The surface this antibody Fv covers on its target, a DUF5615 domain-containing protein from Planctomycetota, takes in a C-terminal strand and the neighbouring helices and loops. It mixes leucines and phenylalanines with acidic and basic side chains.

Target sequence: MRTVIRFHLDENMPKAVAEGLRLRGRDVTTTNEVGLLGASDPEQLSFAHKNGRVIVTQDDDLLTLAAEGSEHSGIVFWTAKRAMGQLIKELDALCYELSAKDMLGQIRFL

Starting design: VH: QVQLVQSGAEMKKPGASVKVSCKASGYTFKHHIMHWVRQAPGQGLEWMGWIYPKIGLPNYAQKFQDWVTMTRDTSINTAYMELRLRSDDTAVYYCARAQNRGLFYTIADWGQGTLVTVSS VL: DIQMTQSPSFLSASVGDRVTITCRASQGISSFLAWYQQKPGKAPKLLIYAASTLERGVPSRFGGSGSGTEFTLTISSLQPEDFATYYCQQVFKNPYTFGPGTKVEIK

Computed backbone of the complex, before any changes:
Amino acid sequence: MRTVIRFHLDENMPKAVAEGLRLRGRDVTTTNEVGLLGASDPEQLSFAHKNGRVIVTQDDDLLTLAAEGSEHSGIVFWTAKRAMGQLIKELDALCYELSAKDMLGQIRFL
Amino acid sequence: QVQLVQSGAEMKKPGASVKVSCKASGYTFKHHIMHWVRQAPGQGLEWMGWIYPKIGLPNYAQKFQDWVTMTRDTSINTAYMELRLRSDDTAVYYCARAQNRGLFYTIADWGQGTLVTVSS
Amino acid sequence: DIQMTQSPSFLSASVGDRVTITCRASQGISSFLAWYQQKPGKAPKLLIYAASTLERGVPSRFGGSGSGTEFTLTISSLQPEDFATYYCQQVFKNPYTFGPGTKVEIK
């Protein structure tokens, strides 16, 4: 059974990324919407993992937590070298190309 | 023009360690993943892992996790791979820079390779 | 881990021949497949990425096709400089495994 990727965007991600993904029918949560503003990086990573969501972030500390052994359902790290519209298109394409299972424990740089 | 220049050949005994360097130029070193790949004589290519130089974050193939350490020095644009050697670790060791082509990740820029010979 | 296989392991061919090399993945990898050429004593050279996209500067006689689990590299008219070993690599998920290689020799 193939499960489509669902996203969680941290508070540093532009609102337009969530909006653009939703316009394409993607399931997205944001830190603000789930009441996690001010939450620590471990809390955000734990929330995303518990909910089977791939976290989209620009925060290096989340990468460090993953390297230190924190479990996660996938991390997409945005290097900010890409225009926001390109990021939205690539996250959408990611859902088409990979399942949620394929992203477990994976880190992708976009 | 991207260049990756590796340190010279090494001859070592089992139980010693080797530290291979890979000096980068022609791009912003800290922003691009660096891979390490090895090739035993007469054998195929074997992926060892990568390092994200901005924060020094490595990701190792499980086979190498207890034996390899990947580091970098961003002040001199240099990546390092250190390996605790066993007799079957004779190989050419390559560094290679990732290029981000959207979702389709590529490894296009390779160093010249460093031969590490392990002999008793 | 995703295991990659290649066939044939070795082939002997003449200049001008059409050559086809197959790469198989142990699970679906969509189009996340690269092809490399390696000559003795040299680093691998990227030929094709995204299964079918030619890297800049690679001659048009090289082509790639496939998706999912089965991929091919084709050289439409073999040239003297094409005698080398060819590797596929999946870049779908870590660890980014290589195929075992296909050695192409002159007949």

All structures and binding changes here are computed, with nothing measured in the lab. Numbering runs sequentially along each chain. Each variant is built on, and compared with, the best design so far, called the reference.

What would you expect heavy-chain N100R/light-chain F92Q to do to binding strength, if anything?

Prediction: Probably weaken it. In CDR-H3, Asn100 hydrogen-bonds to target Arg82 and the backbone of target Phe109. Arginine bonds to the target's Leu110 backbone instead and brings its positive charge close to Arg82, which may repel it. In CDR-L3, Gln92 keeps the phenylalanine's contacts with target Leu98 and Arg108 but loses Asp102. Either substitution could be responsible.

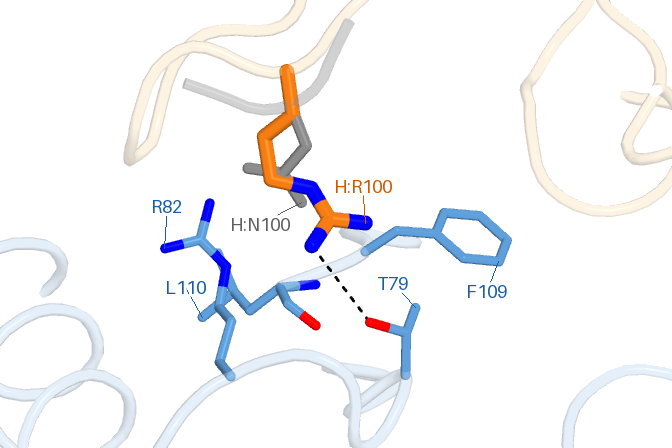
Heavy-chain N100R near target Arg82, Phe109 and Leu110, with the old side chain gray, the new one orange and target residues blue. Here and below, any dashes link polar atoms that lie close in one sampled model; the text goes by what most predictions agree on, which may be fewer bonds.

Does heavy-chain I33V/L57F make the modelled binder less effective?

Prediction: No, about equally effective, so the reference stays. In CDR-H1, Val33 rests against target Phe109 as isoleucine does. In CDR-H2, Phe57 keeps the leucine's contacts with target Leu63 and Ala67 and also reaches Ile107, while heavy-chain Asn100 loses its bond to target Arg82. Both positions remain hydrophobic, which may be why the pair is tolerated.

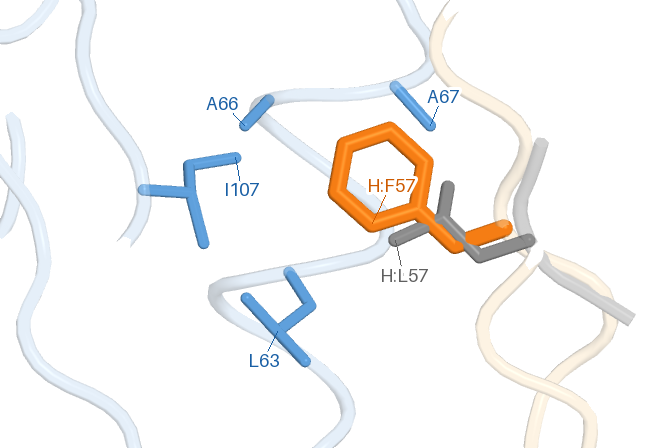
Heavy-chain L57F beside target Leu63, Ala67 and Ile107.

Hypothetically, would heavy-chain G102K/light-chain K93D make binding worse or better?

Prediction: Far worse. In the reference, CDR-H3 Gly102 grazes target Arg82, Glu90 and Leu110, and CDR-L3 Lys93 lies against target Gln106. The variant cannot be placed reliably, so its contacts are unknown. A long positive side chain near target Arg82 and the charge reversal in the light chain are both plausible causes.

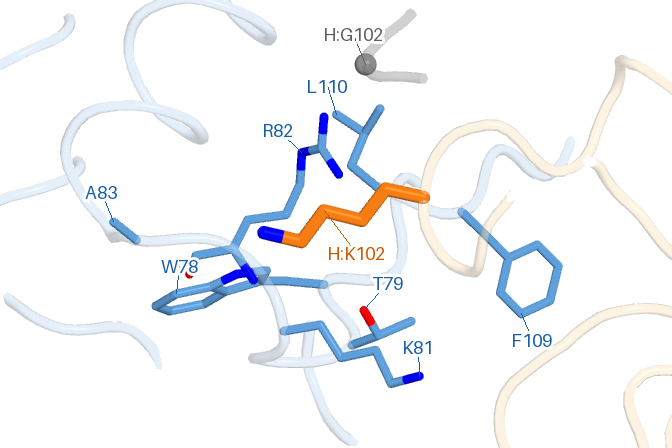
Heavy-chain G102K, laid onto the reference pose, near target Lys81, Arg82 and Leu110.

Where does the heavy-chain K54R/L103A variant stand in predicted binding?

Prediction: Behind the reference. Arg54 in CDR-H2 preserves the lysine's salt bridge to target Asp60. In CDR-H3, Leu103 covers target Ala93, Leu94 and Glu97, of which alanine keeps only Leu94, though its backbone bonds to target Arg108. Light-chain contacts with target Gln106 also disappear. Reduced packing on the helix is a likely cost, but the substitutions are not separated.

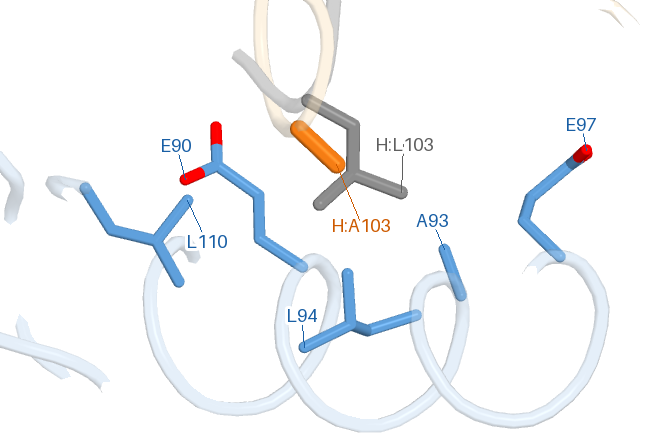
Heavy-chain L103A facing target Ala93, Leu94 and Glu97.

After heavy-chain K54Y/light-chain F92D, is the binder expected to bind more or less avidly?

Prediction: Much less avidly, it seems. Tyrosine cannot form Lys54's salt bridge to target Asp60, and aspartate replaces a ring that lies on target Leu98 and Asp102. An acid so near Asp102 might be repelled, although no dependable model of this complex emerges to show it.

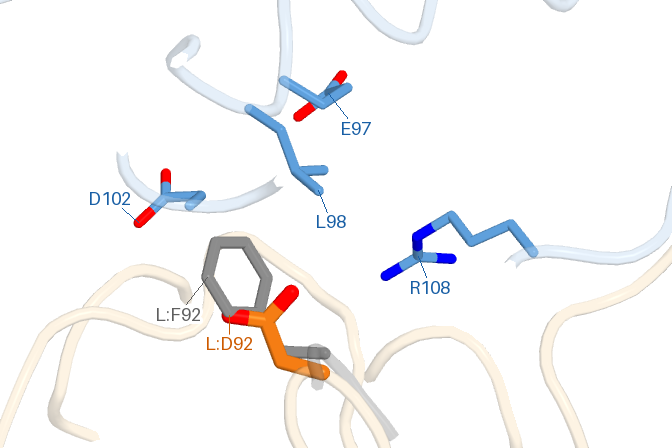
Light-chain F92D, superimposed on the reference pose, near target Leu98, Asp102 and Arg108.

What effect on binding, if any, would you expect from light-chain F32Q/N94T?

Prediction: Probably almost none, and the pair is not kept. In CDR-L1, Phe32's packing against target Glu97 and Leu98 gives way to hydrogen bonds from glutamine to Glu97 and Arg108. In CDR-L3, Thr94 loses the backbone bond that asparagine makes to target Gln106. CDR-H3 picks up contacts as well, so gains and losses may cancel.

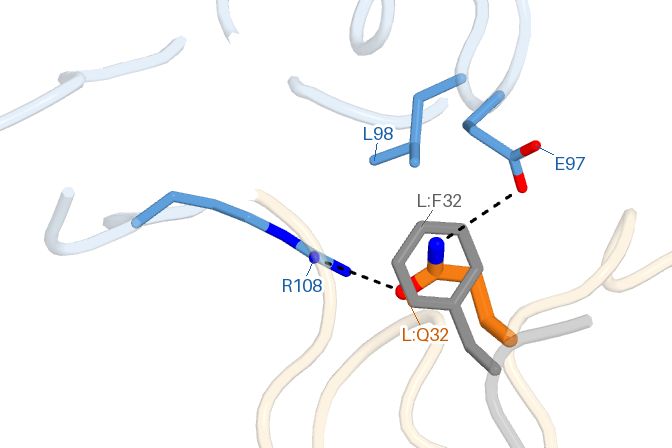
Light-chain F32Q with target Glu97, Leu98 and Arg108.

Does heavy-chain L57V/light-chain S31K render the binder less effective in the model?

Prediction: No, more effective, and this variant becomes the reference. Val57 retains contact with target Leu63 and Ala67 and adds Thr64. Heavy-chain Trp50 now reaches target Ile107, though heavy-chain Asn100 lets go of target Arg82. Position 31 in CDR-L1 makes no consistent contact as serine or lysine. Compact valine may seat CDR-H2 more snugly, but lysine could also help through longer-range attraction to the target's acidic residues.

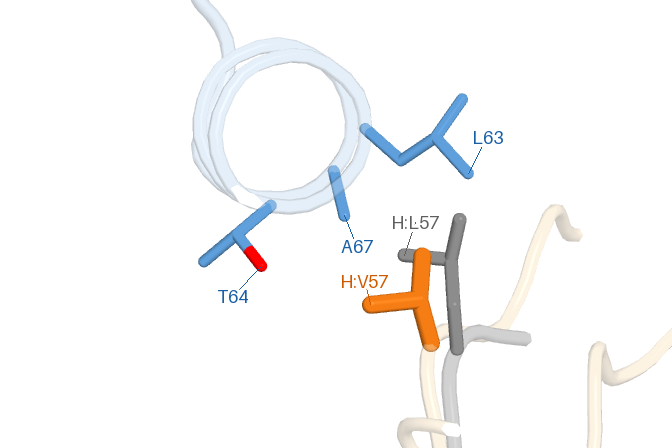
Heavy-chain L57V against target Leu63, Thr64 and Ala67.

Would heavy-chain I33L, hypothetically, make this a worse binder or a better one?

Prediction: Better, and Leu33 is carried forward. Both isomers press against target Phe109, so the contacts do not explain the gain. Moving the branch point farther from the backbone may improve the fit to the ring.

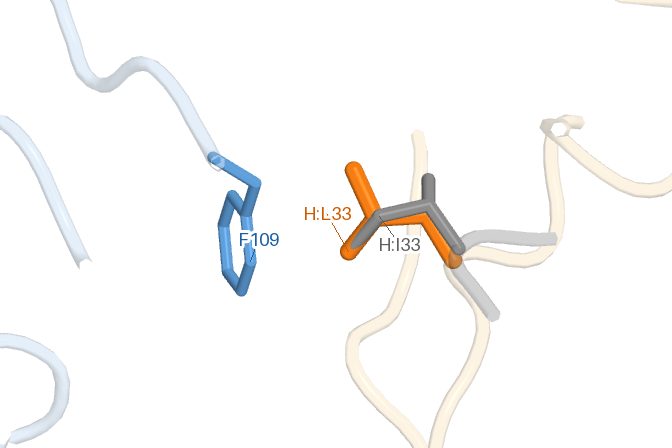
Heavy-chain I33L next to target Phe109.

Where would you place heavy-chain P58Q/light-chain F32S relative to the reference?

Prediction: Behind it. Pro58 in CDR-H2 only brushes target Ala67, and glutamine finds no lasting partner. Ser32 gives up the phenylalanine's packing on target Glu97 and Leu98. Unlike the glutamine tried there earlier, serine seems too short to compensate with hydrogen bonds. Losing proline may also loosen CDR-H2, whose contacts with target Thr64 and Ile107 disappear.

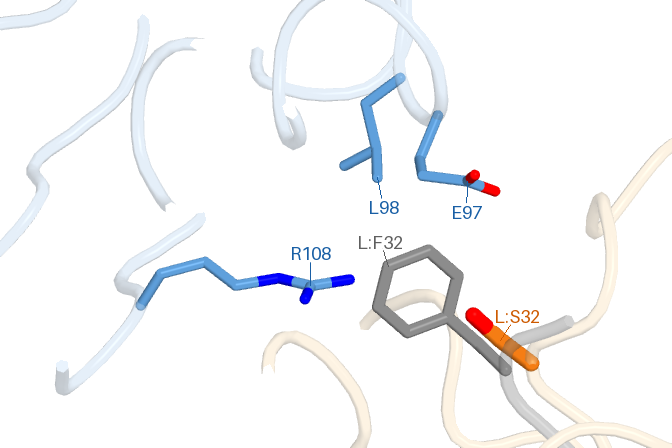
Light-chain F32S near target Glu97, Leu98 and Arg108.

After heavy-chain F104R, does the modelled binder hold its target more or less avidly?

Prediction: Far less avidly, it seems. Phe104 in CDR-H3 hardly meets target Glu97, whereas arginine forms a salt bridge with it. However, light-chain Ser30 loses its hydrogen bond to that same glutamate, and heavy-chain Leu103 comes off target Ala93. The phenylalanine may support the loop's shape in a way that a new salt bridge cannot replace.

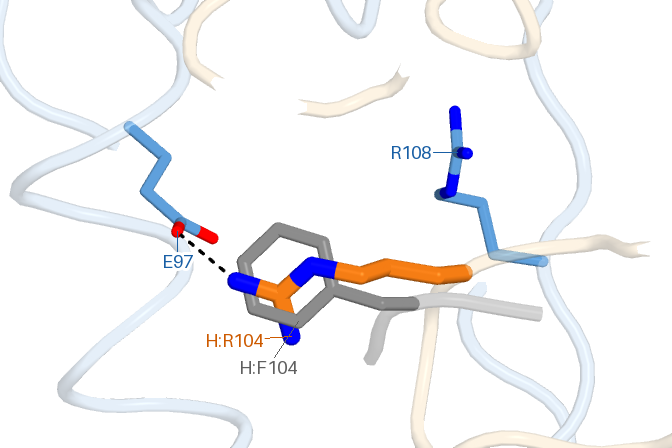
Heavy-chain F104R with target Glu97 and Arg108.

How would you expect heavy-chain L103F/light-chain S30K to affect binding strength, if at all?

Prediction: It probably weakens it. Phe103 leaves target Ala93 but spreads across Val76, Glu90, Leu94, Arg108 and Leu110. In CDR-L1, Ser30 hydrogen-bonds to target Glu97; lysine bonds to that residue's backbone and pairs with target Asp102, but approaches the positive target Arg2. That repulsion, or packing lost elsewhere at target Glu97, Gln106 and Ile107, may outweigh the additions.

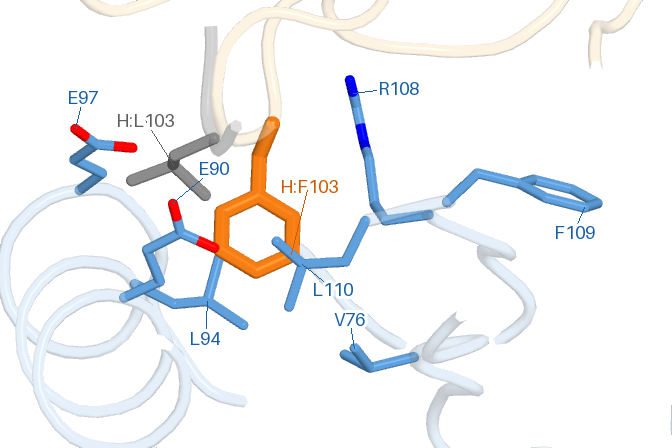
Heavy-chain L103F among target Val76, Glu90, Leu94, Arg108 and Leu110.

Is heavy-chain Y52V expected to make the binder less effective?

Prediction: Yes, much less effective. Tyr52 in CDR-H2 spans a hydrophobic cluster formed by target Leu63, Phe77 and Phe109. Valine reaches only Phe109, and nearby heavy-chain Trp50 and Val57 lose target Ile107 and Leu63, respectively. The broad ring appears to fill this site and position its neighbours.

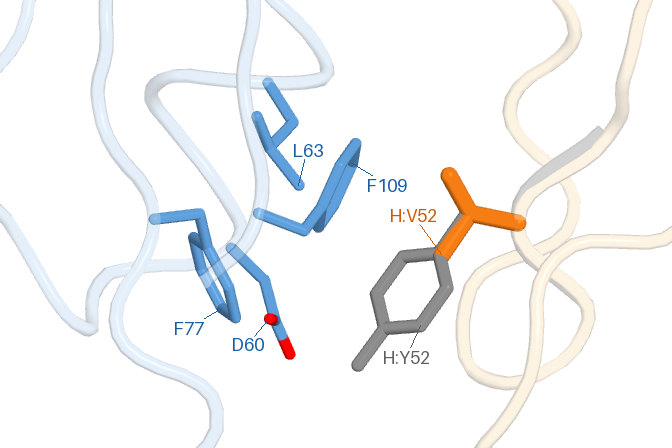
Heavy-chain Y52V facing target Leu63, Phe77 and Phe109.

Hypothetically, is binding worse or better with heavy-chain V57G/G102D?

Prediction: Far worse. Glycine gives up Val57's packing on target Leu63 and Thr64 and merely skims Ala67. Asp102, like the glycine it replaces, has only glancing contact with target Arg82, Glu90 and Leu110, and forms no salt bridge. Lost hydrophobic contact and an unpaired charge could each contribute.

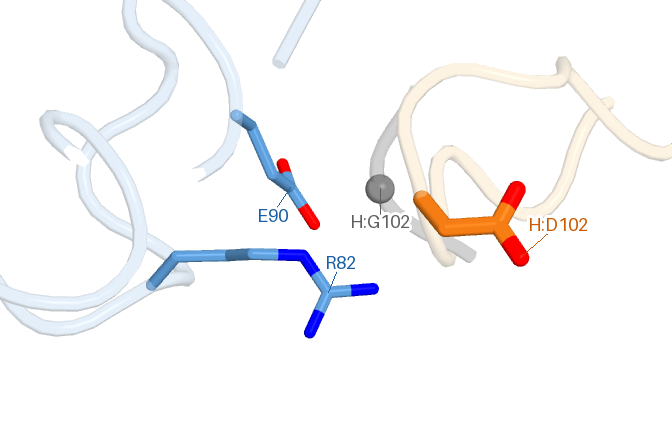
Heavy-chain G102D near target Arg82 and Glu90.

Where does heavy-chain I55N/G102Y fall in predicted binding?

Prediction: Far behind the reference. Ile55 in CDR-H2 leans on target Asp60 and Leu63, and asparagine makes that position polar, while tyrosine adds bulk at heavy-chain 102. The variant's placement is too uncertain to read contacts from. Each replacement of Gly102 accompanies a large drop, suggesting a need for its small size or flexibility, but none comes alone.

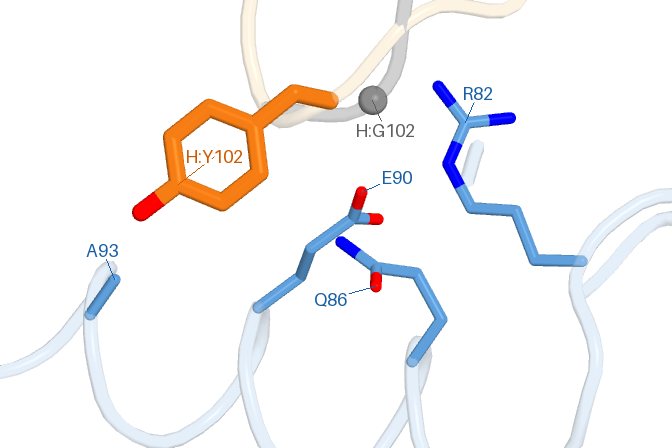
Heavy-chain G102Y beside target Arg82, Gln86, Glu90 and Ala93.

After heavy-chain H31D/light-chain N94T, is binding expected to be more or less avid?

Prediction: More avid, it seems, and both substitutions enter the reference. In CDR-H1, Asp31 keeps the histidine's packing on target Lys81 and adds a salt bridge to it. Thr94 retains the backbone bond to target Gln106 and gains further hydrogen bonding there. CDR-H3 gains contacts too, although heavy-chain Lys54 loses its salt bridge to target Asp60. N94T brings no net gain when paired with light-chain F32Q, so the new charge pair is a tempting explanation, but neither substitution is isolated.

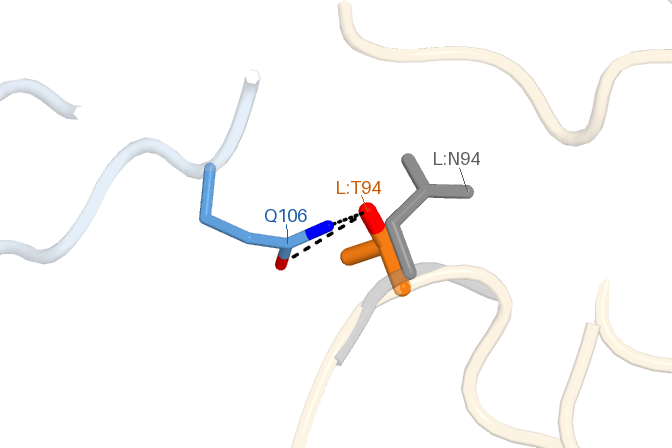
Light-chain N94T next to target Gln106.

What, if anything, would you expect heavy-chain L103A/Y105M to do to binding?

Prediction: Probably weaken it. Leu103 now lies along target Glu90, Ala93, Leu94 and Glu97, a surface alanine scarcely reaches. Also in CDR-H3, methionine loses Tyr105's hydrogen bond to the backbone of target Phe109. Light-chain Gln27 and Lys93 release target Asp102, and the return of the heavy-chain Lys54 salt bridge apparently does not offset these losses.

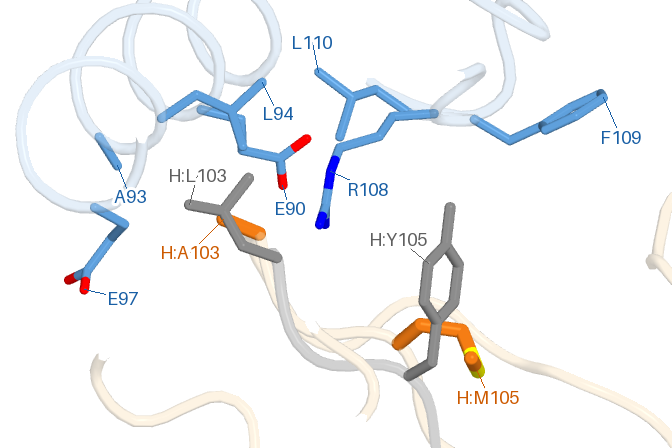
Heavy-chain L103A/Y105M with target Glu90, Ala93, Leu94, Glu97 and Phe109.

Does heavy-chain Y52I leave the modelled binder less effective?

Prediction: Yes, far less effective. Isoleucine keeps the tyrosine's contacts with target Leu63 and Phe109 but misses Phe77, and heavy-chain Trp50 and Val57 again lose packing. Together with the valine result, this suggests that hydrophobicity alone is insufficient here and that the ring's reach and flat shape matter.

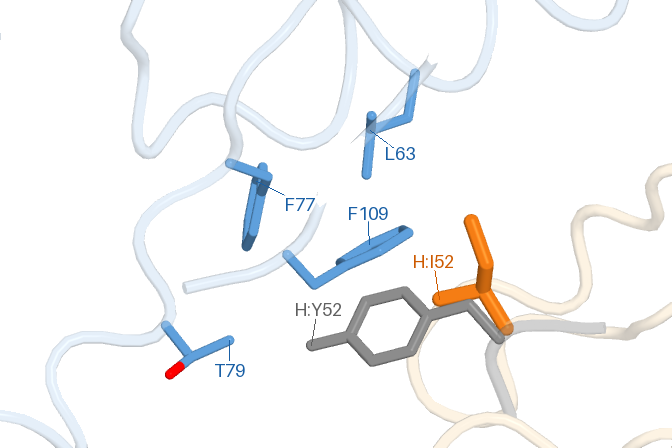
Heavy-chain Y52I beside target Leu63, Phe77 and Phe109.

The best design overall carries heavy-chain H31D/I33L/L57V and light-chain S31K/N94T. It is predicted to bind far better than the starting design, and its interface is modelled with confidence.

Final design: VH: QVQLVQSGAEMKKPGASVKVSCKASGYTFKDHLMHWVRQAPGQGLEWMGWIYPKIGVPNYAQKFQDWVTMTRDTSINTAYMELRLRSDDTAVYYCARAQNRGLFYTIADWGQGTLVTVSS VL: DIQMTQSPSFLSASVGDRVTITCRASQGISKFLAWYQQKPGKAPKLLIYAASTLERGVPSRFGGSGSGTEFTLTISSLQPEDFATYYCQQVFKTPYTFGPGTKVEIK

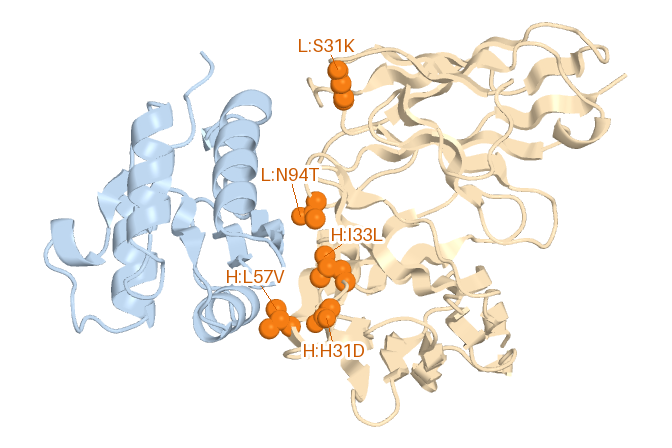
The whole final complex, with the target pale blue, the binder pale orange and side chains that differ from the start as orange spheres.

The predictions favor a binder that covers the target's hydrophobic patch at Leu63, Phe77, Ile107 and Phe109. On the heavy chain, the clearest preferences, each tested alone, are for tyrosine over valine or isoleucine at 52 and for leucine over isoleucine at 33. Trp50, Ile55 and Val57 complete that packing. In CDR-H3, medium-sized Leu103 suits the target helix around Leu94, while Asn100 and Tyr105 hydrogen-bond to the backbone of target Phe109.

Around this core, the favored design pairs heavy-chain Asp31 with target Lys81, and light-chain Lys93 and Gln27 with target Asp102. Light-chain Ser30 and Thr94 offer small polar groups to target Glu97 and Gln106, and light-chain Phe32 and Phe92 cover target Leu98.

The predictions argue most directly against trading heavy-chain Tyr52 for a smaller aliphatic residue or Phe104 for arginine. With less certainty, because the substitutions come in pairs, they discourage replacing heavy-chain Gly102, shrinking or enlarging Leu103, stripping away side chains that pack, and placing like charges together. Extra contacts appear worthwhile only when the rest of the interface stays largely in place.